The target was the chaperone protein DnaK from Bacteria, possibly a single domain of it: MRSTAGDNRLGGDDFDQVIIDHLVAEFKKENGIDLSKDKMALQRLKKDAAEKAKKDLSGVSSTQISLPFITAGEAGPLHLELTLTRAKFEELSADLVERTMTPVRQSLKDAGLSASEIDKVILVGGSTRIPAVQEAIKKETGKEPHKV
The starting binder was a minibinder of 78 residues: MFVFLSREGGHEFKELMRDIYALAYELARLEEEGVSVDERVRVVRRAARRMLRKHSIVKSISIVDDGENVTILVRQKQ

The predicted pose of the binder on its target:
């Protein structure tokens, strides 16, 4: 299969999009406005919120997302205020993490290797900085992965 | 991209690890430069063949490309 940038396997953008979708859904619940129809709002969601939150959650267990004047409502400007926890991010991204693990499991099966036969695991790529991905690999192989 | 090594230890393992890390950094640069997945896979395959020839402790290198991910499995000799 030919792949482009932005598919689900190694791109950090897919994890950003999970956060963006969550923010759009929560803002719509609270304000009745669908930010996904506003290109400028989407750019702010990606650049000012999602990328930062993803980076923060690599090191801390929660982050505060605050985007003032994200759009206009009937009574004036509206703001996005939301706390995103690592636990929630992991819940939202579980499908992506599983997609990462499928070829890992298949490769071990094809090679006839058990976890006890693996001495070293090396992770390469931006998605390997996601704690949930690191933990899934550790659980599968029994080894603390070395990250590049 | 994931690289699994089936055995660890010794001076020859450290030399293999240097080559693995060099490949990892090269792949990261190619991705940043926008090089296609297909071209990056070809780089991996060439590097794997070189490592197999260079490192006598390597029994085999298997590359699994499912179109979404490339997995490299290195097996060492007994």
């Amino acid at each position: 299969m030919r792949s482009t940038a932005g598919d689900n396997r190694l791109g950090g953008d897919d994890f950003d999009q999970v956060i963006i979708d969550h923010l759009v859904a929560e803002f719509k619940k609270e304000n009745g406005i669908d930010l996904s129809k506003d290109k400028m709002a989407l750019q702010r969601l990606k650049k000012d919120a999602a990328e930062k939150a993803k980076k923060d959650l690599s090191g801390v267990s929660s982050t505060q997302i605050s985007l003032p004047f994200i759009t206009a409502g009937e009574a004036g400007p509206l703001h996005l205020e939301l706390t995103l926890t690592r636990a929630k991010f992991e819940e939202l991204s579980a499908d992506l993490v599983e997609r990462t693990m499928t070829p890992v499991r298949q490769s071990l099966k094809d090679a006839g290797l058990s976890a006890s036969e693996i001495d070293k695991v090396i992770l390469v790529g931006g998605s390997t900085r996601i704690p949930a991905v690191q933990e899934a690999i550790k659980k599968e192989t029994g080894k603390e992965p070395h990250k590049v | 991209m994931f690289v699994f090594l089936s055995r660890e230890g010794g001076h020859e393992f450290k030399e293999l690890m240097r080559d693995i890390y060099a490949l990892a950094y090269e792949l990261a640069r190619l991705e940043e430069e926008g090089v296609s997945v297909d071209e990056r896979v070809r780089v991996v395959r060439r590097a794997a063949r070189r490592m197999l020839r260079k490192h006598s402790i390597v029994k085999s290198i298997s590359i699994v490309d499912d179109g979404e991910n490339v997995t490299i499995l290195v097996r060492q000799k007994q």
No binding measurement stands behind what follows; the structures and the outcomes alike are computed predictions.

The first step made the mutation Val3 to Ala. Val3 lay in the binder's first strand, where its backbone was hydrogen-bonded to the backbone of the target's Ile122. Note re Val3 to Ala: it was predicted to weaken affinity for the target, and the template stayed as it was. The model did not settle on a placement for Ala3, so no new contacts could be read. The smaller alanine side chain probably supported this strand less well than valine.

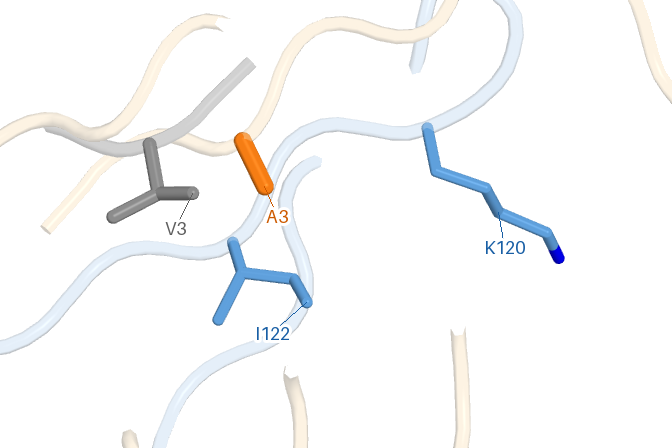
Close-up of Val3 to Ala, with the old side chain in gray, the new one in orange, and the target's Lys120 and Ile122 in blue. Only one of the repeated predictions is pictured each time, with dashes for its possible hydrogen bonds; a bond that most other predictions lack is treated as absent in the text.

Here Arg75 to Tyr is examined. Arg75, in the binder's third strand, lay against the target's Ala111, and its side chain hydrogen-bonded to that residue's backbone. Binding to the target was predicted to be about unaffected by the mutation, and the template was kept. Tyr75 rested on the target's Ala111 and Leu113, while the binder's Glu68 gained a backbone pairing with the target's Leu10. The added hydrophobic contact may have offset the lost hydrogen bond.

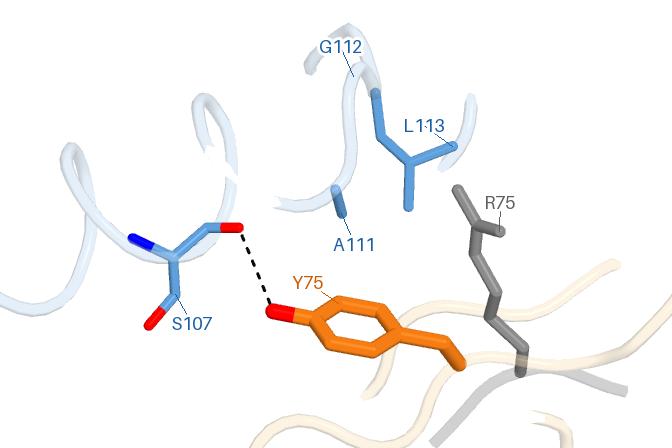
Close-up of Arg75 to Tyr, with the target's Ser107, Ala111, Gly112 and Leu113.

The next step returned to the same binder position with Arg75 to Gln, starting again from the arginine and its contacts with the target's Ala111. Under the Arg75 to Gln variant, interaction with the target was predicted to be favoured, and Gln75 was carried into the template. The new side chain sat against the target's Leu113 and no longer held the hydrogen bond to Ala111. Loss of the positive charge cannot be the whole reason, since tyrosine removed it too without a gain; a shorter, neutral polar side chain may simply have suited this spot better.

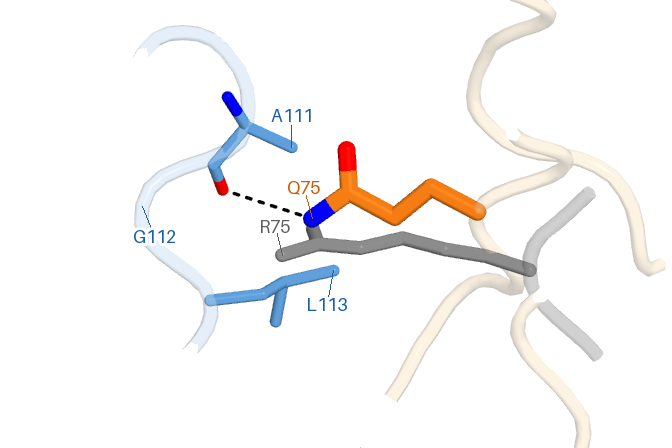
Close-up of Arg75 to Gln, with the target's Ala111, Gly112 and Leu113.

Asp66 to Tyr followed. Asp66, in the binder's second strand, paired through its backbone with the target's Leu10 and lay against the target's Pro103. The predicted affinity conferred by Asp66 to Tyr about equalled that of the running best, so the template did not change. Tyr66 kept the contact with Pro103 and added one with the target's Gly6, but the pairing with Leu10 was gone. Elsewhere, the binder's Ser6 came to rest on the target's Leu113, and its Ile63 paired with the backbone of the target's Arg2. Gains and losses appeared to balance.

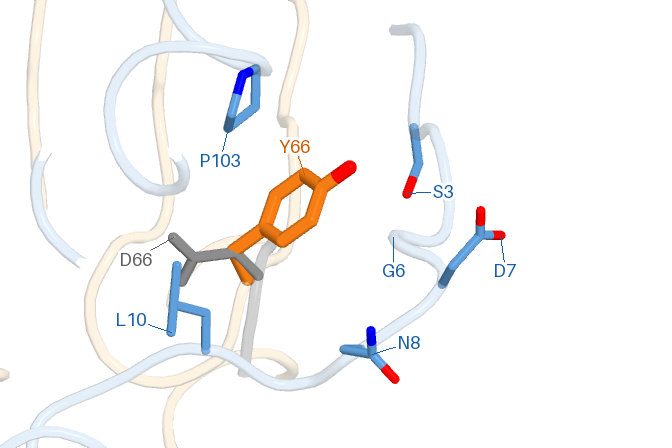
Close-up of Asp66 to Tyr, with the target's Ser3, Gly6, Asp7, Asn8, Leu10 and Pro103.

Two mutations were then made together, Phe2 to Gln and Glu31 to Pro. Phe2, in the first strand, made only slight contact with the target's Ile122 and Leu123. Glu31, in the first helix, lay against the target's Gly125, hydrogen-bonded to the backbone of Gly126 and formed a salt bridge with Arg129. For the binder carrying Phe2 to Gln and Glu31 to Pro, the association with the target was predicted to be disfavored relative to the running best, and neither was kept. Neither new residue was placed reliably. Proline cannot replace glutamate's charge, and glutamine is less hydrophobic than phenylalanine, but the pair leaves their shares unresolved.

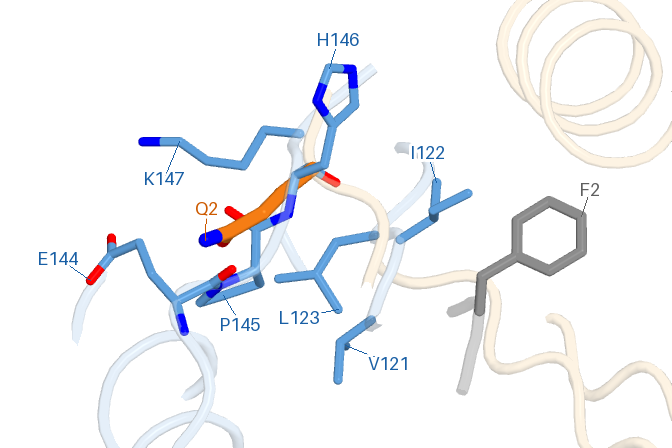
Close-up of Phe2 to Gln, the variant laid onto the earlier design's pose, with the target's Val121, Ile122, Leu123, Glu144, Pro145, His146 and Lys147.

The following step took Phe4 to Glu. Phe4 lay in the binder's first strand and only grazed the target's Ile118, Lys120 and Val121. In the event of Phe4 to Glu, affinity for the target would probably decrease, according to the prediction, and the phenylalanine remained in the template. No dependable position was found for Glu4. The likely reason is that a large hydrophobic side chain was lost beside the target's Ile118 and Val121.

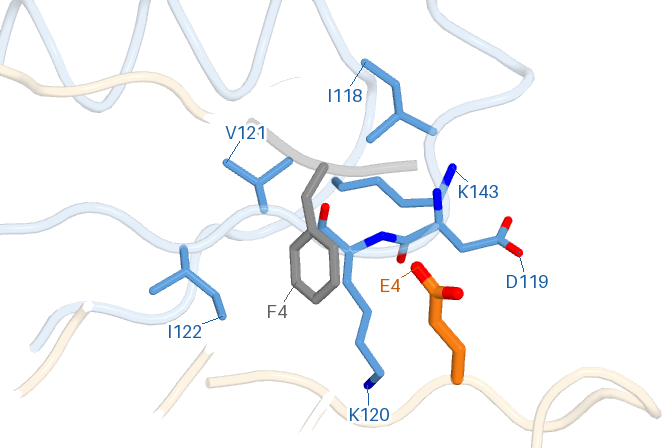
Close-up of Phe4 to Glu, the variant laid onto the earlier design's pose, with the target's Ile118, Asp119, Lys120, Val121, Ile122 and Lys143.

Arg7 to Glu came next. Arg7, near the end of the binder's first strand, made a light contact with the target's Asp119. Note re Arg7 to Glu: it was predicted to weaken affinity for the target by a large margin, and the template was left alone. The model gave no trustworthy placement for Glu7. Charge offers a plausible reason: the mutation put a negative side chain where a positive one had faced the target's acidic Asp119.

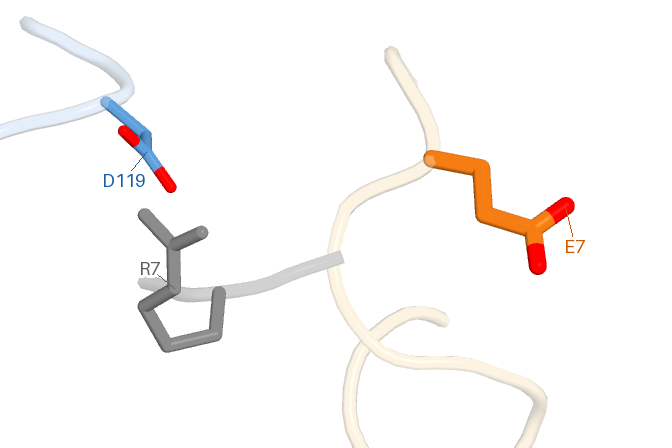
Close-up of Arg7 to Glu, the variant laid onto the earlier design's pose, with the target's Asp119.

Here Phe4 to Val and Leu27 to Phe are examined together. Phe4 still had its light contacts with the target's Ile118, Lys120 and Val121, and Leu27, in the binder's first helix, brushed the target's Val124. Binding to the target was predicted to be diminished by the pair, and the template stood. Val4 touched the target's Ile118, Asp119 and Lys120 only lightly, whereas Phe27 settled firmly on Val124. The binder's Arg7 gained a backbone hydrogen bond to Asp119, but its Ala24 lost contact with the target's Val148. The smaller side chain at position 4 may have contributed, though the two mutations were not separated.

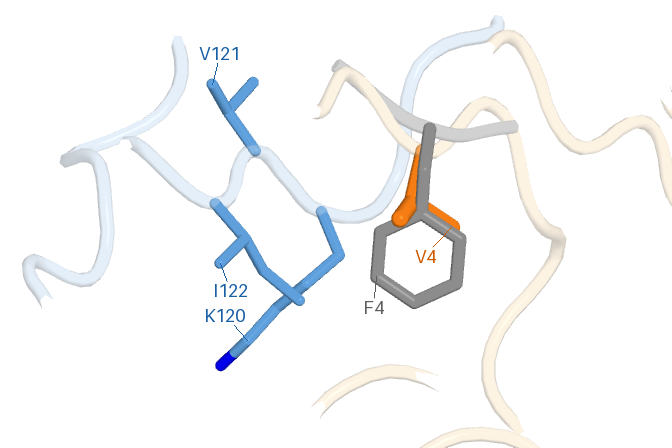
Close-up of Phe4 to Val, with the target's Lys120, Val121 and Ile122.

Another pair was Ser6 to Ile and Val64 to Lys. Ser6, in the binder's first strand, lightly touched the target's Glu117 and Asp119; Val64, in the second strand, lay against the target's Pro103. Under the variant with both mutations, interaction with the target was predicted to be strongly favoured, and both entered the template. The modelled pose shifted. Ile6 paired through its backbone with the target's Asp119 and Lys120 and lay against Lys120 and Ile122. Lys64 kept Pro103, reached Ser107 and formed a salt bridge with Asp110. The binder's Met1 also met the target's Thr100 and Val133, and its Phe2 paired with the backbone of Val124. Added hydrophobic contact and opposite charges are both plausible reasons, but the credit cannot be divided.

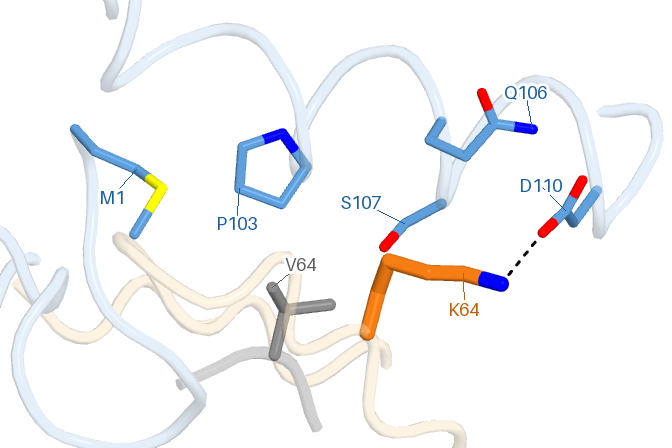
Close-up of Val64 to Lys, with the target's Met1, Pro103, Gln106, Ser107 and Asp110.

In the new template, the next mutation was Asp65 to Arg. Asp65, in the binder's second strand, formed a salt bridge with the target's Arg9. The predicted affinity conferred by Asp65 to Arg exceeded that of the running best, and Arg65 was carried forward. The new side chain gave up the salt bridge and only skimmed the target's Pro103. Elsewhere, the binder's Gly9 gained a backbone hydrogen bond to the target's Asp119, and its Asp66 met Thr102, while its Thr71 lost Ser107. The direct contacts at position 65 do not explain the improvement.

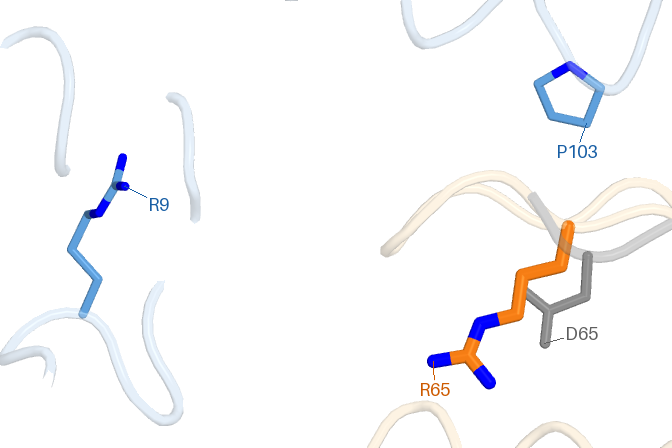
Close-up of Asp65 to Arg, with the target's Arg9 and Pro103.

Glu8 to Tyr and Met17 to Val were then combined. Glu8, in a binder loop, had a backbone hydrogen bond to the target's Asp119, whose like charge was close by, and a salt bridge with Lys120. Met17, in the first helix, lay against the same lysine. For the binder carrying both, the association with the target was predicted to be about on par with the running best, so neither was adopted. Tyr8 kept the backbone hydrogen bond and its contact with Asp119 but lost the salt bridge; Val17 only grazed Lys120. The binder's Tyr21 also lost the target's His146. Removing the nearby like charges may have offset the lost attraction to Lys120.

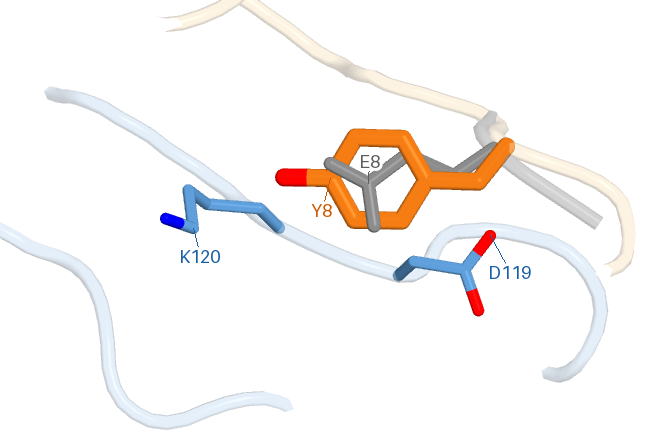
Close-up of Glu8 to Tyr, with the target's Asp119 and Lys120.

Ser56 to Pro was a mutation in a binder loop where the serine had no lasting contact with the target. In the event of Ser56 to Pro, affinity for the target would probably stay about where it was, by the same kind of prediction, and the template kept its serine. Pro56 made no lasting contact either. Its distance from the interface probably accounts for the small effect.

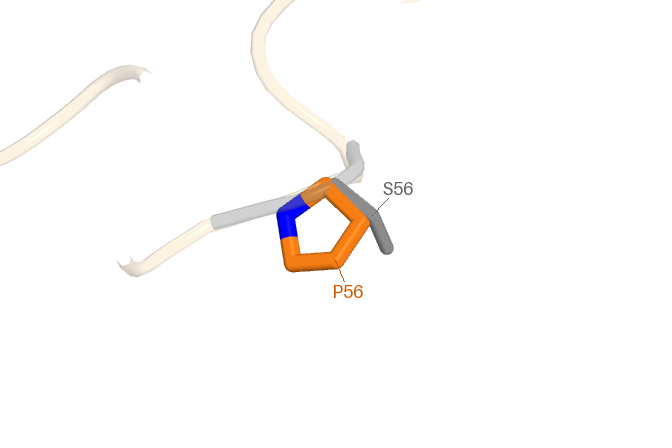
Close-up of Ser56 to Pro, with no target residue close enough to be drawn.

The next step made Tyr21 to Phe in the binder's first helix. Tyr21 lay against the target's Ile122, His146 and Val148. Note re Tyr21 to Phe: it was predicted to leave affinity for the target about as is, and the tyrosine stayed in the template. Phe21 held the same three contacts, although the binder's Glu8 lost its packing on Lys120 and its Gly9 lost the backbone hydrogen bond to Asp119. The retained aromatic ring probably mattered more than the missing hydroxyl.

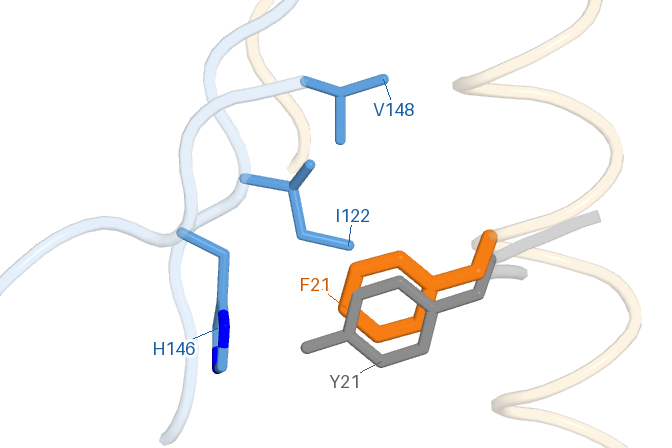
Close-up of Tyr21 to Phe, with the target's Ile122, His146 and Val148.

Here Glu8 to Tyr is examined with Met51 to Leu. Glu8 again began with its salt bridge to the target's Lys120 and its like-charged neighbour Asp119, while Met51, in the binder's second helix, had no lasting target contact. Binding to the target was predicted to be about unaffected by the pair, and the template was unchanged. Tyr8 held on to Asp119 but not Lys120, and Leu51 remained without contact. The binder's Glu68 came near the target's like-charged Asp14. A balance of lost attraction and lost repulsion at position 8 would again fit.

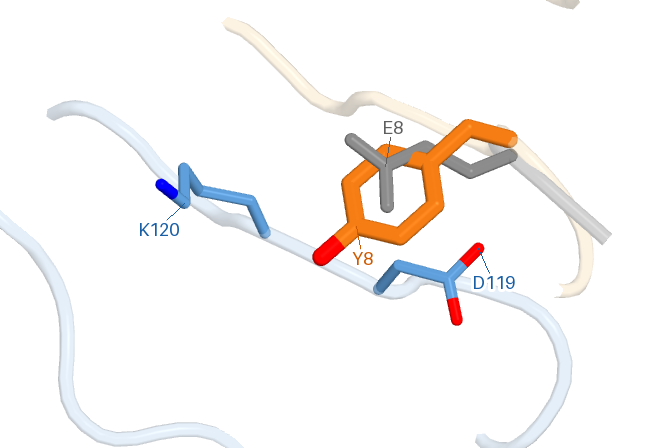
Close-up of Glu8 to Tyr, made alongside Met51 to Leu, with the target's Asp119 and Lys120.

Ile6 to Gln and Tyr21 to Asn were made together. Ile6 paired with the backbone of the target's Asp119 and Lys120 and lay against Lys120 and Ile122; Tyr21 lay against Ile122, His146 and Val148. Under the variant with both mutations, interaction with the target was predicted to be disfavoured, and the template retained both old residues. Gln6 lost the backbone pairing and rested on the target's Leu113, while Asn21 barely reached Ile122. The binder's Met1 and Phe2 exchanged some contacts for others, and its Val3 lost the target's Val104. Replacing two hydrophobic contact residues with polar ones is a likely reason, but their effects were not isolated.

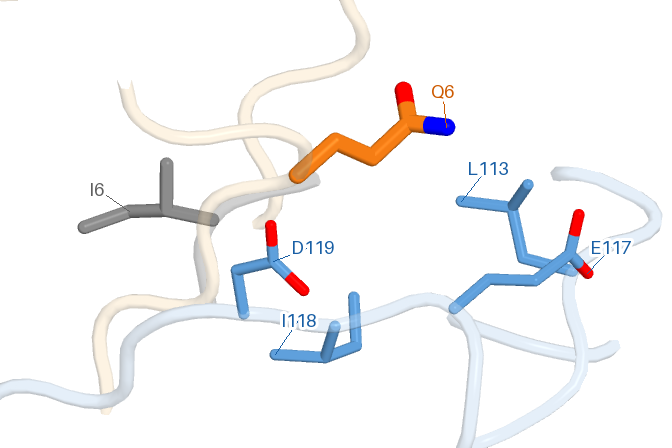
Close-up of Ile6 to Gln, the old binder laid onto the new pose, with the target's Leu113, Glu117, Ile118 and Asp119.

Glu8 to Tyr was next paired with Ser56 to Pro. The glutamate had its usual contacts with the target's Asp119 and Lys120, and Ser56 had none that lasted. The predicted affinity conferred by the two mutations about equalled that of the running best, and the template went on unaltered. Tyr8 kept its backbone hydrogen bond to Asp119 without the salt bridge to Lys120, and Pro56 stayed clear of the target. This agreed with the small effect of Ser56 to Pro alone.

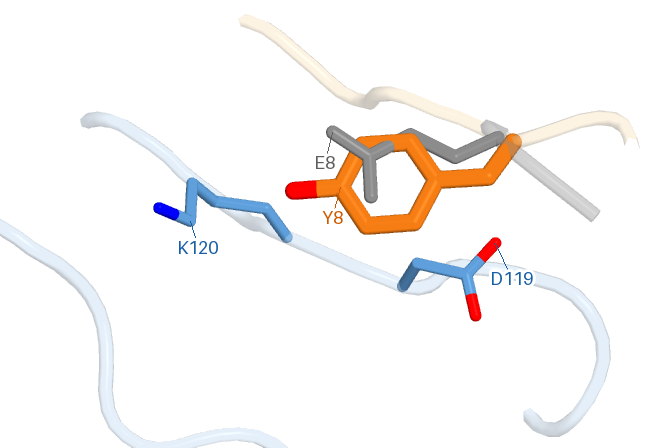
Close-up of Glu8 to Tyr, made alongside Ser56 to Pro, with the target's Asp119 and Lys120.

Glu8 to Tyr and Tyr21 to Phe were also combined, replacing the loop glutamate beside the target's Asp119 and Lys120 and the helix tyrosine on Ile122, His146 and Val148. For the binder carrying both, the association with the target was predicted to be about on par with the running best, and neither was taken up. Tyr8 stayed on Asp119, and Phe21 kept its three contacts and added Lys120. The binder's Gly9 lost its hydrogen bond to Asp119, and its Glu12 lost a salt bridge with Lys120. The preserved aromatic contact may have helped offset these losses.

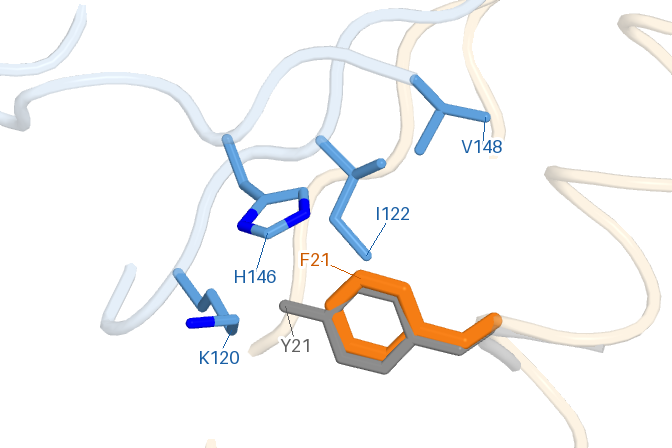
Close-up of Tyr21 to Phe, made alongside Glu8 to Tyr, with the target's Lys120, Ile122, His146 and Val148.

Glu8 to Tyr was finally made alone, from the same glutamate contacts with the target's Asp119 and Lys120. In the event of Glu8 to Tyr, affinity for the target would probably stay about put, the prediction indicated, and the template was not replaced. Tyr8 retained the backbone hydrogen bond and packing at Asp119, lost the salt bridge to Lys120, and left the binder's Tyr21 without its contact with His146. With no partner mutation present, the result supports the idea that lost attraction and relieved repulsion roughly cancelled.

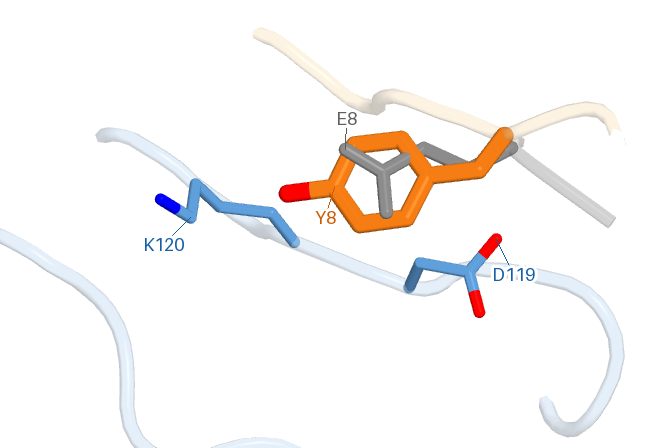
Close-up of Glu8 to Tyr, made alone, with the target's Asp119 and Lys120.

The overall best was the template carrying Ile6, Lys64, Arg65 and Gln75, predicted to bind far better than the starting design: MFVFLIREGGHEFKELMRDIYALAYELARLEEEGVSVDERVRVVRRAARRMLRKHSIVKSISIKRDGENVTILVQQKQ

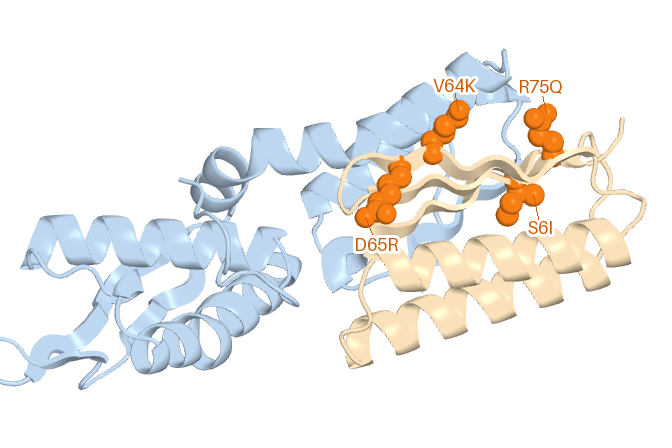
The whole final complex, with the target in pale blue, the binder in pale orange, and the side chains that differ from the start as orange spheres.

Taken together, the predictions favored a binder whose first strand ran beside the target's segment from Ile118 to Val124, joined by backbone hydrogen bonds and hydrophobic side chains. Valine was preferred to alanine at position 3. Phenylalanine was preferred at position 4, although valine was tried there only with a second mutation, and both tests preceded the shift in pose. Isoleucine at position 6 looked favorable, but its gain came with Lys64 and its replacement by glutamine was tested with Asn21. At position 7 the predictions favored a positive side chain near the target's Asp119 and Glu117, and spoke strongly against a negative one.

Position 21 favored an aromatic side chain against the target's Ile122, His146 and Val148, with or without the hydroxyl; asparagine remained doubtful because it was tested only with Gln6. Position 8 accepted glutamate or tyrosine. Along the other edge, the predictions favored lysine at 64, where it could meet the target's Asp110, arginine at 65 for reasons the contacts left open, and neutral, polar glutamine at 75 near Leu113. Changes away from the interface, as at position 56, offered little. The combination of Gln2 and Pro31 was also best avoided, though which of the two did the harm was not resolved.